Engineer: The target is the N-terminal phosphagen kinase domain of arginine kinase from Anthopleura japonica.

Target sequence: KSKNAFPDPLNDPKCNPKSLVKKYLTPKVFESLKNKKTKLGITLWDCINSGVVNLDSGVGVYAGDEESYTLFGPLFDAIIEDYHS

Starting binder: SKEEKEKKRKIYRYFFFIMGVIMKAKSKEELEKAMKMAEELLEKYPDHVDEIVEMVRKHVREDPAVRREINKLVSDEEFDRMLDEAKEKVKRRQ

The two are predicted to dock like this:
Amino acid sequence: KSKNAFPDPLNDPKCNPKSLVKKYLTPKVFESLKNKKTKLGITLWDCINSGVVNLDSGVGVYAGDEESYTLFGPLFDAIIEDYHS
Amino acid sequence: SKEEKEKKRKIYRYFFFIMGVIMKAKSKEELEKAMKMAEELLEKYPDHVDEIVEMVRKHVREDPAVRREINKLVSDEEFDRMLDEAKEKVKRRQ
């Protein structure tokens, strides 16, 4: 069930502690979003791939398509508020 | 103000979408297609083209993970040229 499990790399001690995906993709947010898919087939995993693969990332999450903002809003809205400060 | 916050949120949503399209590219050809898509997105929000393009440039240069991934495909200099070309095309169409 590894594809439905919280992404372990974000809990790795080597993960950048300031990573925005680490900060805002809590287990609760993950559970609420993990099974959602946009009309074009974009998943949460597509959006967070950069941060999961690159533990030194400062952001680590990017929209896979325009619908991603609405569908994955609990994650993107929090990150956007933090980022533009 | 609420209006300023919503305007900034829209700008950042465009920034994150453009970065998402760029980060999906797995070859120089796909990056060129990503830049074409970025042009189309910027044309929908032309009042902020300079700001959004500079946000992209800054993020690529300052985030080591992003820079490393893009540099698998093109040099920093080539990425800047591609980005500048996209911006200029959008500005010429205004």

Analyst: All structures and outcomes here are computed predictions, not measurements.

Engineer: Does the binder mutation Phe17 to Leu enhance affinity, reduce it, or leave it alone?

Analyst: It enhances predicted affinity and is carried forward. In helix 1, Leu17 keeps the packing against target Asp65 and Glu66 and trades Tyr69 for Ala63, while binder Lys44 gains a salt bridge to target Glu66. The smaller side chain may fit this spot more comfortably.

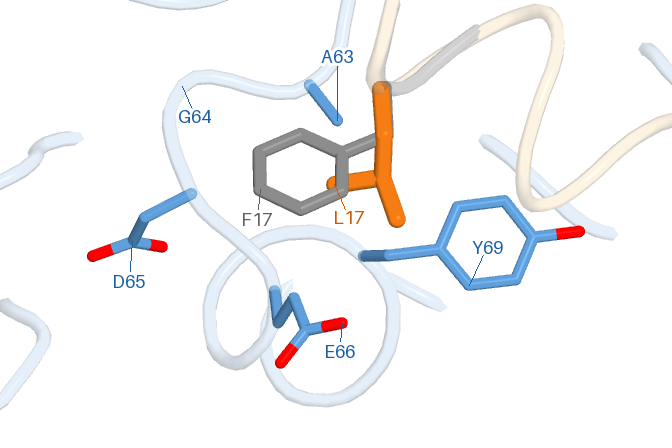
Phe17 to Leu, with the old side chain gray, the new one orange, and target residues including Ala63, Glu66 and Tyr69 blue. Each close-up shows one of several predicted models, with close polar atoms joined by dashes; only those that persist from model to model count as bonds in the text.

Engineer: Were the binder to carry Arg13 to Gln, how would it fare?

Analyst: Likely worse than the best design so far. This helix 1 position still rests against target Tyr69 and adds a backbone hydrogen bond to it. Binder Lys44 loses its salt bridge and Pro64 leaves target Asp56, though neither loss clearly explains the decline.

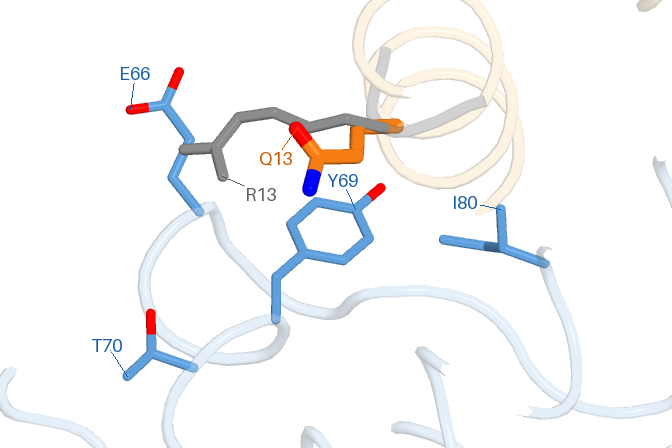
Arg13 to Gln, with target Glu66, Tyr69, Thr70 and Ile80.

Engineer: Does Arg13 to Glu reduce binding?

Analyst: No, predicted binding holds, though without a gain Arg13 stays. Glu13 meets target Tyr69 just as Gln did, and the same two contacts disappear elsewhere. A positive charge seems dispensable here, but the contacts don't explain why Glu outdoes Gln.

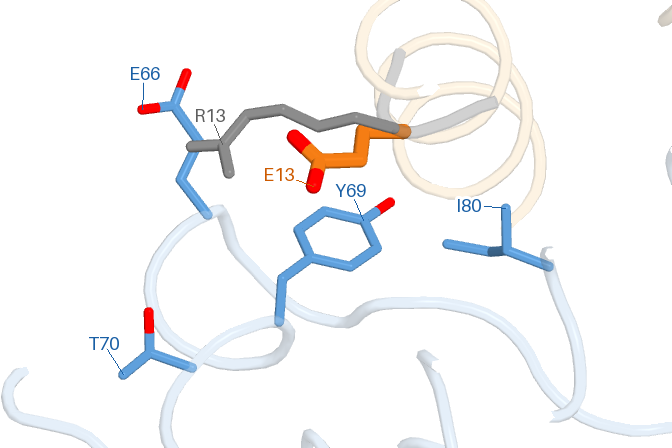
Arg13 to Glu, with target Glu66, Tyr69, Thr70 and Ile80.

Engineer: Can a mutant with Lys5 to Glu and Asp63 to Glu out-bind the best design so far?

Analyst: Yes, slightly, in the prediction, and both are kept. Position 5 in helix 1 has no steady target contact before or after. In the binder's loop, Asp63 hydrogen-bonds to the backbone of target Gly58 and Val59, and the longer Glu only to Gly58. Binder Arg13 gains a salt bridge to target Asp77, but neither mutation can be credited alone.

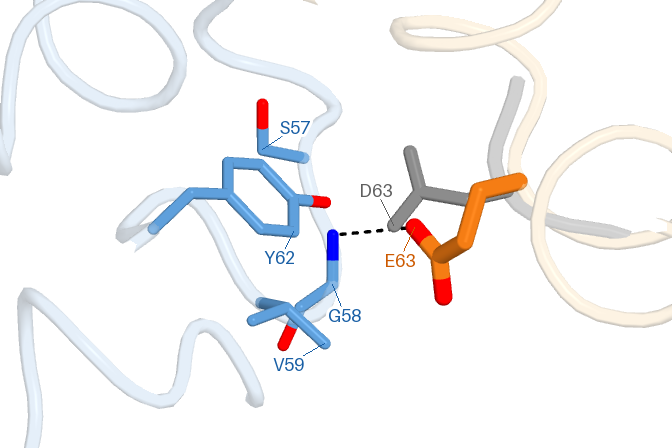
Asp63 to Glu, with target Ser57, Gly58, Val59 and Tyr62.

Engineer: If we introduce Leu17 to Lys and Glu69 to Tyr, should the binder improve?

Analyst: No, expect a large decline. Lys17 gives up leucine's packing against target Ala63 and Glu66, and binder Phe16 loses a backbone hydrogen bond with that alanine. In helix 4, binder position 69 loses only a faint touch on target Asn54. A charge may be ill suited to leucine's spot, although the two effects aren't separated.

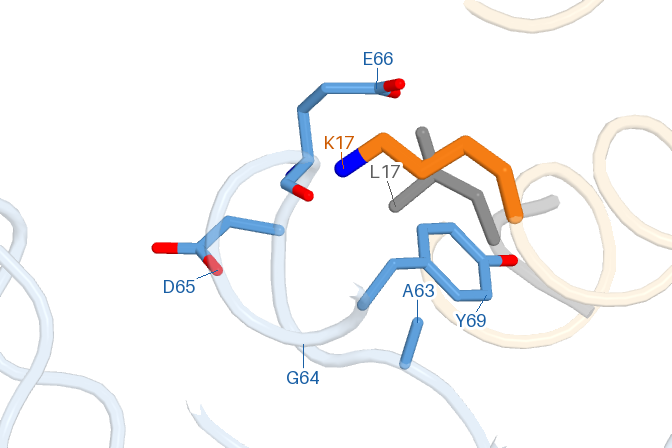
Leu17 to Lys, with target Ala63, Asp65, Glu66 and Tyr69.

Engineer: With Lys8 to His and Tyr12 to Gln swapped in, does the binder hold on any differently?

Analyst: Yes, its predicted hold weakens. Both sit in helix 1. His8 keeps the contact with target His84 and adds a hydrogen bond. Gln12 still meets target Ile80 and His84 but no longer Tyr83, suggesting that the aromatic ring supplies useful packing.

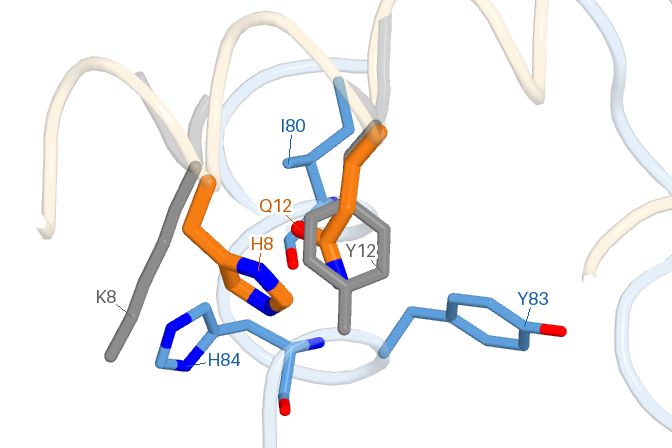
Tyr12 to Gln and Lys8 to His, with target Ile80, Tyr83 and His84.

Engineer: How would you classify Lys8 to Ile with Arg13 to Gln?

Analyst: Neutral for predicted affinity, so the pair is set aside. Ile8 lies against target His84 as lysine did. Gln13 keeps the packing on target Tyr69 but loses the hydrogen bond there and the salt bridge to Asp77. Binder Arg9 switches from target Glu81 to Asp77, which may compensate.

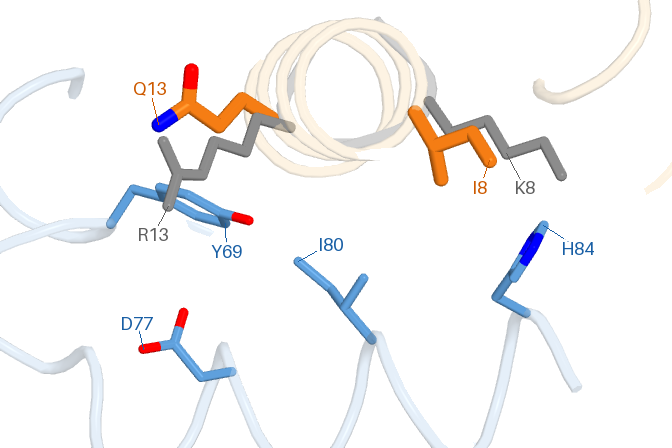
Arg13 to Gln and Lys8 to Ile, with target Tyr69, Asp77, Ile80 and His84.

Engineer: How would a binder carrying Tyr14 to Val and Leu41 to Tyr fare?

Analyst: Probably worse, though this prediction is uncertain. Val14 in helix 1 loses light contacts with target Glu66 and Tyr69, while Tyr41 in helix 2 leans more fully on that glutamate. Losses elsewhere may outweigh this, including binder Arg13's salt bridge and Leu17's contact with target Ala63.

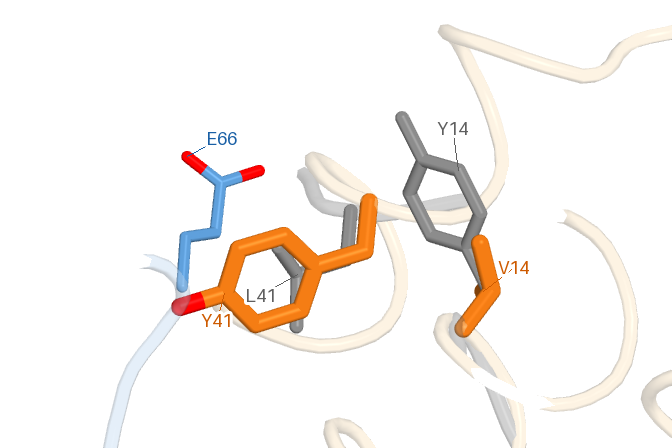
Leu41 to Tyr and Tyr14 to Val, with target Glu66.

Engineer: Do Phe16 to Leu and Glu63 to Tyr reduce binding?

Analyst: Yes, predicted binding falls sharply. From helix 1, Phe16 nestles among target Val59, Tyr62, Tyr69, Ile79, Ile80 and Tyr83. Leucine reaches only Tyr62, Tyr69 and Ile80, probably underfilling this hydrophobic pocket. Binder Tyr63 lies against target Gly58 and Val59 but loses glutamate's hydrogen bond, so either mutation could contribute.

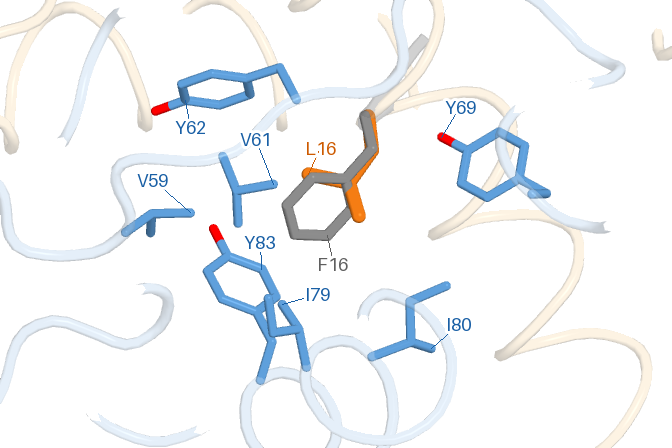
Phe16 to Leu, with target Val59, Tyr62, Tyr69, Ile79, Ile80 and Tyr83.

Engineer: Can Arg13 to Glu with His59 to Leu out-bind the best design so far?

Analyst: No, it is predicted to fall far short. His59 in helix 3 touches target Val59 and Tyr62 and hydrogen-bonds to Tyr62 and Tyr83. Leucine's nonpolar side chain keeps only the Tyr62 packing. Glu13 loses the bridge to target Asp77, but that mutation alone is tolerated in an earlier design, making the missing histidine the likelier cause.

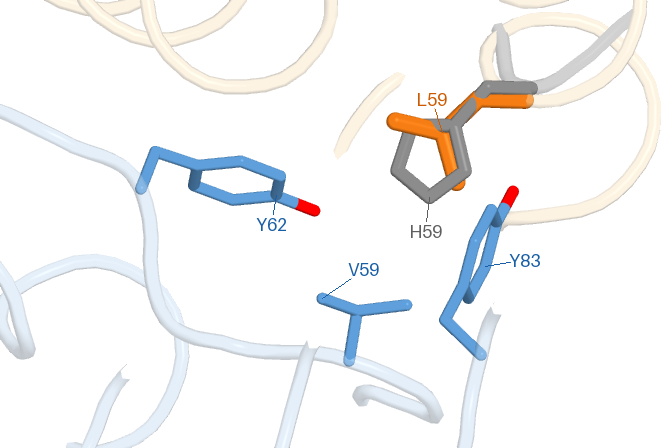
His59 to Leu, with target Val59, Tyr62 and Tyr83.

Engineer: Should we expect improvement from Arg9 to Ile with Arg13 to Gln?

Analyst: Yes, improvement is expected, and both are carried forward. These helix 1 arginines give up their salt bridges to target Glu81 and Asp77. Ile9 only grazes target Ile80 and His84, and Gln13 keeps the contacts with target Tyr69. The contacts don't explain the gain. Since Gln13 brings no benefit in the earlier mutants, its value may depend on its neighbours.

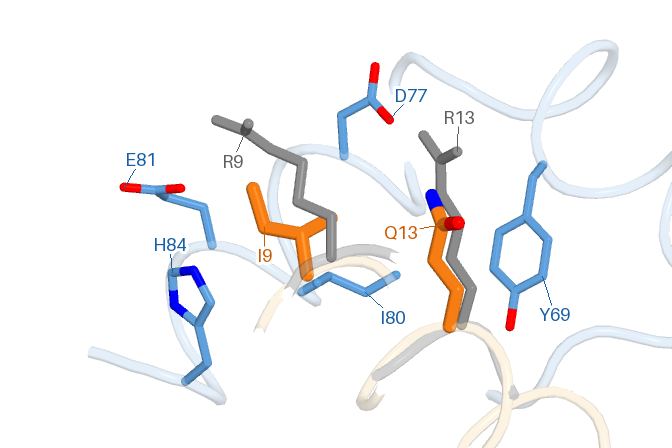
Arg13 to Gln and Arg9 to Ile, with target Tyr69, Asp77, Ile80, Glu81 and His84.

Engineer: If we swap in Pro64 to Asn, does the binder's hold change?

Analyst: Not really; the prediction is about the same, and Pro64 stays. At the start of helix 4, either residue just brushes target Asp56, which may be why the exchange matters little.

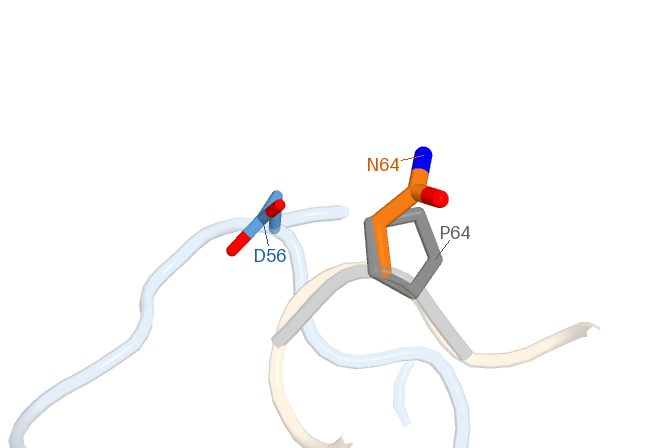
Pro64 to Asn, with target Asp56.

Engineer: Is Leu17 to Asn with Gly20 to Ile affinity-enhancing, affinity-reducing or neutral?

Analyst: Strongly reducing, by prediction. The mutant cannot be placed reliably on the target, so its contacts are unknown. Beforehand, Leu17 covers target Ala63, Asp65, Glu66 and Tyr69, and Gly20, a helical turn away, skims target Tyr62 and Ala63. Asparagine may sacrifice nonpolar packing, and isoleucine may crowd a close approach.

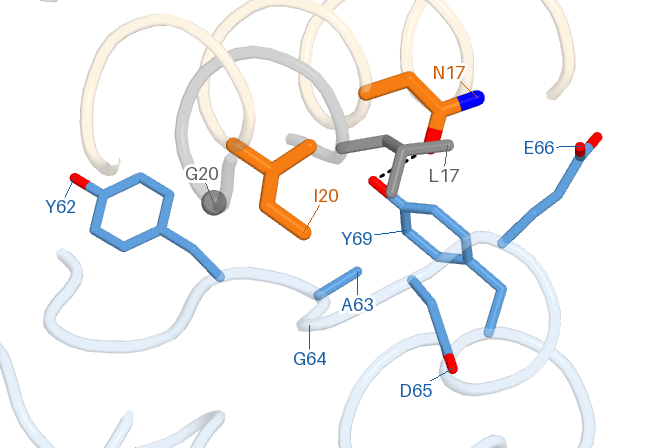
Leu17 to Asn and Gly20 to Ile, with target Tyr62 through Glu66 and Tyr69.

Engineer: Were the binder to carry Leu17 to Tyr alone, how would it compare?

Analyst: Likely worse than the best design so far. Tyr17 keeps target Asp65, Glu66 and Tyr69 but loses Ala63, and binder Lys44 loses its salt bridge. This mirrors the original phenylalanine, suggesting that an aromatic ring fits less well than leucine.

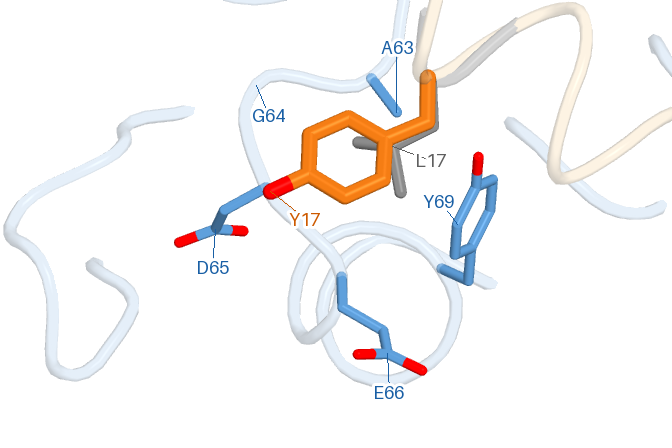
Leu17 to Tyr, with target Ala63, Asp65, Glu66 and Tyr69.

Engineer: Do Ile9 to Arg and Glu63 to Asp reduce binding?

Analyst: Yes, the predicted reduction is large. Arg9 replaces isoleucine's light contacts with salt bridges to target Asp77 and Glu81, and Asp63 keeps the hydrogen bond to target Gly58. However, binder Leu17 leaves target Ala63 and binder Lys44 loses its bridge. The binder may sit less favorably, though the contacts hardly explain so large a drop.

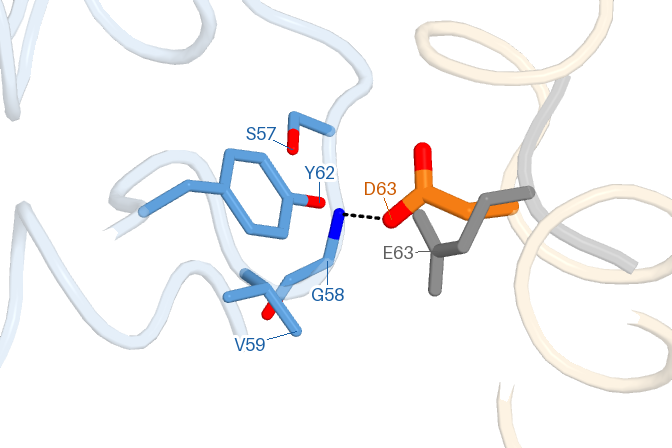
Glu63 to Asp, with target Ser57, Gly58, Val59 and Tyr62.

Engineer: Can Gly20 to Met with His59 to Glu out-bind the best design so far?

Analyst: No, the prediction puts it far behind. Met20 adds packing against target Tyr62, Ala63 and Gly64. Glu59 keeps the hydrogen bonds to target Tyr62 and Tyr83 but loses histidine's packing. Binder Phe16 also loses target Val59 and its backbone bond with Ala63. Methionine may wedge helix 1 away, or hydrogen bonds alone may not suffice at binder position 59.

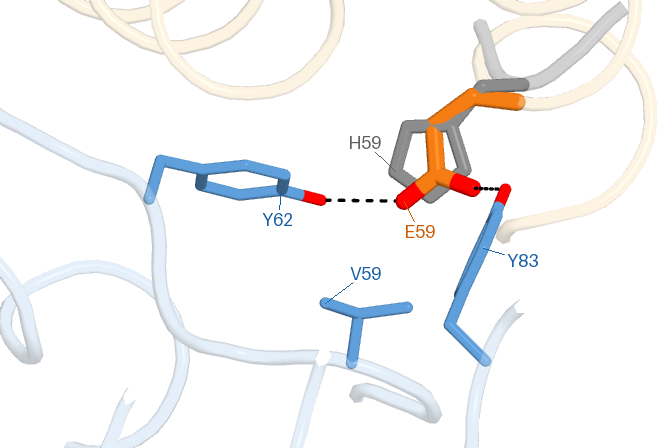
His59 to Glu, with target Val59, Tyr62 and Tyr83.

Engineer: Which design is best overall?

Analyst: The one combining Lys5 to Glu, Arg9 to Ile, Arg13 to Gln, Phe17 to Leu and Asp63 to Glu. It is predicted to bind far better than the start, with a confidently modelled interface.

Final sequence: SKEEEEKKIKIYQYFFLIMGVIMKAKSKEELEKAMKMAEELLEKYPDHVDEIVEMVRKHVREEPAVRREINKLVSDEEFDRMLDEAKEKVKRRQ

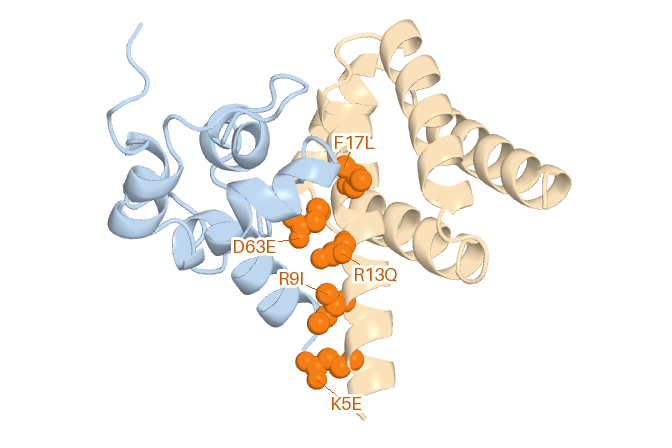
The final complex, with the target pale blue, the binder pale orange, and side chains that differ from the start as orange spheres.

Engineer: What does this target want from a binder?

Analyst: The predictions favor a helix that puts aromatic Phe16 into the pocket lined by target Val59, Tyr62, Ile79, Ile80 and Tyr83, with binder Tyr12 against target Tyr83 and His84. Binder position 17 suits a medium, nonpolar leucine that reaches target Ala63, and binder His59 offers both packing and hydrogen bonds to the target's tyrosines. At the edges, they favor binder Glu63 beside the target's Gly58 backbone, and binder Ile9 paired with Gln13, though these gains come only from combined mutations.

They disfavor aromatic rings at binder position 17. Judging from double mutants, they also disfavor polar residues there, bulk at Gly20, smaller side chains at 12 or 16, and replacing His59. Extra salt bridges to target Asp77 and Glu81 are no guarantee of better predicted binding.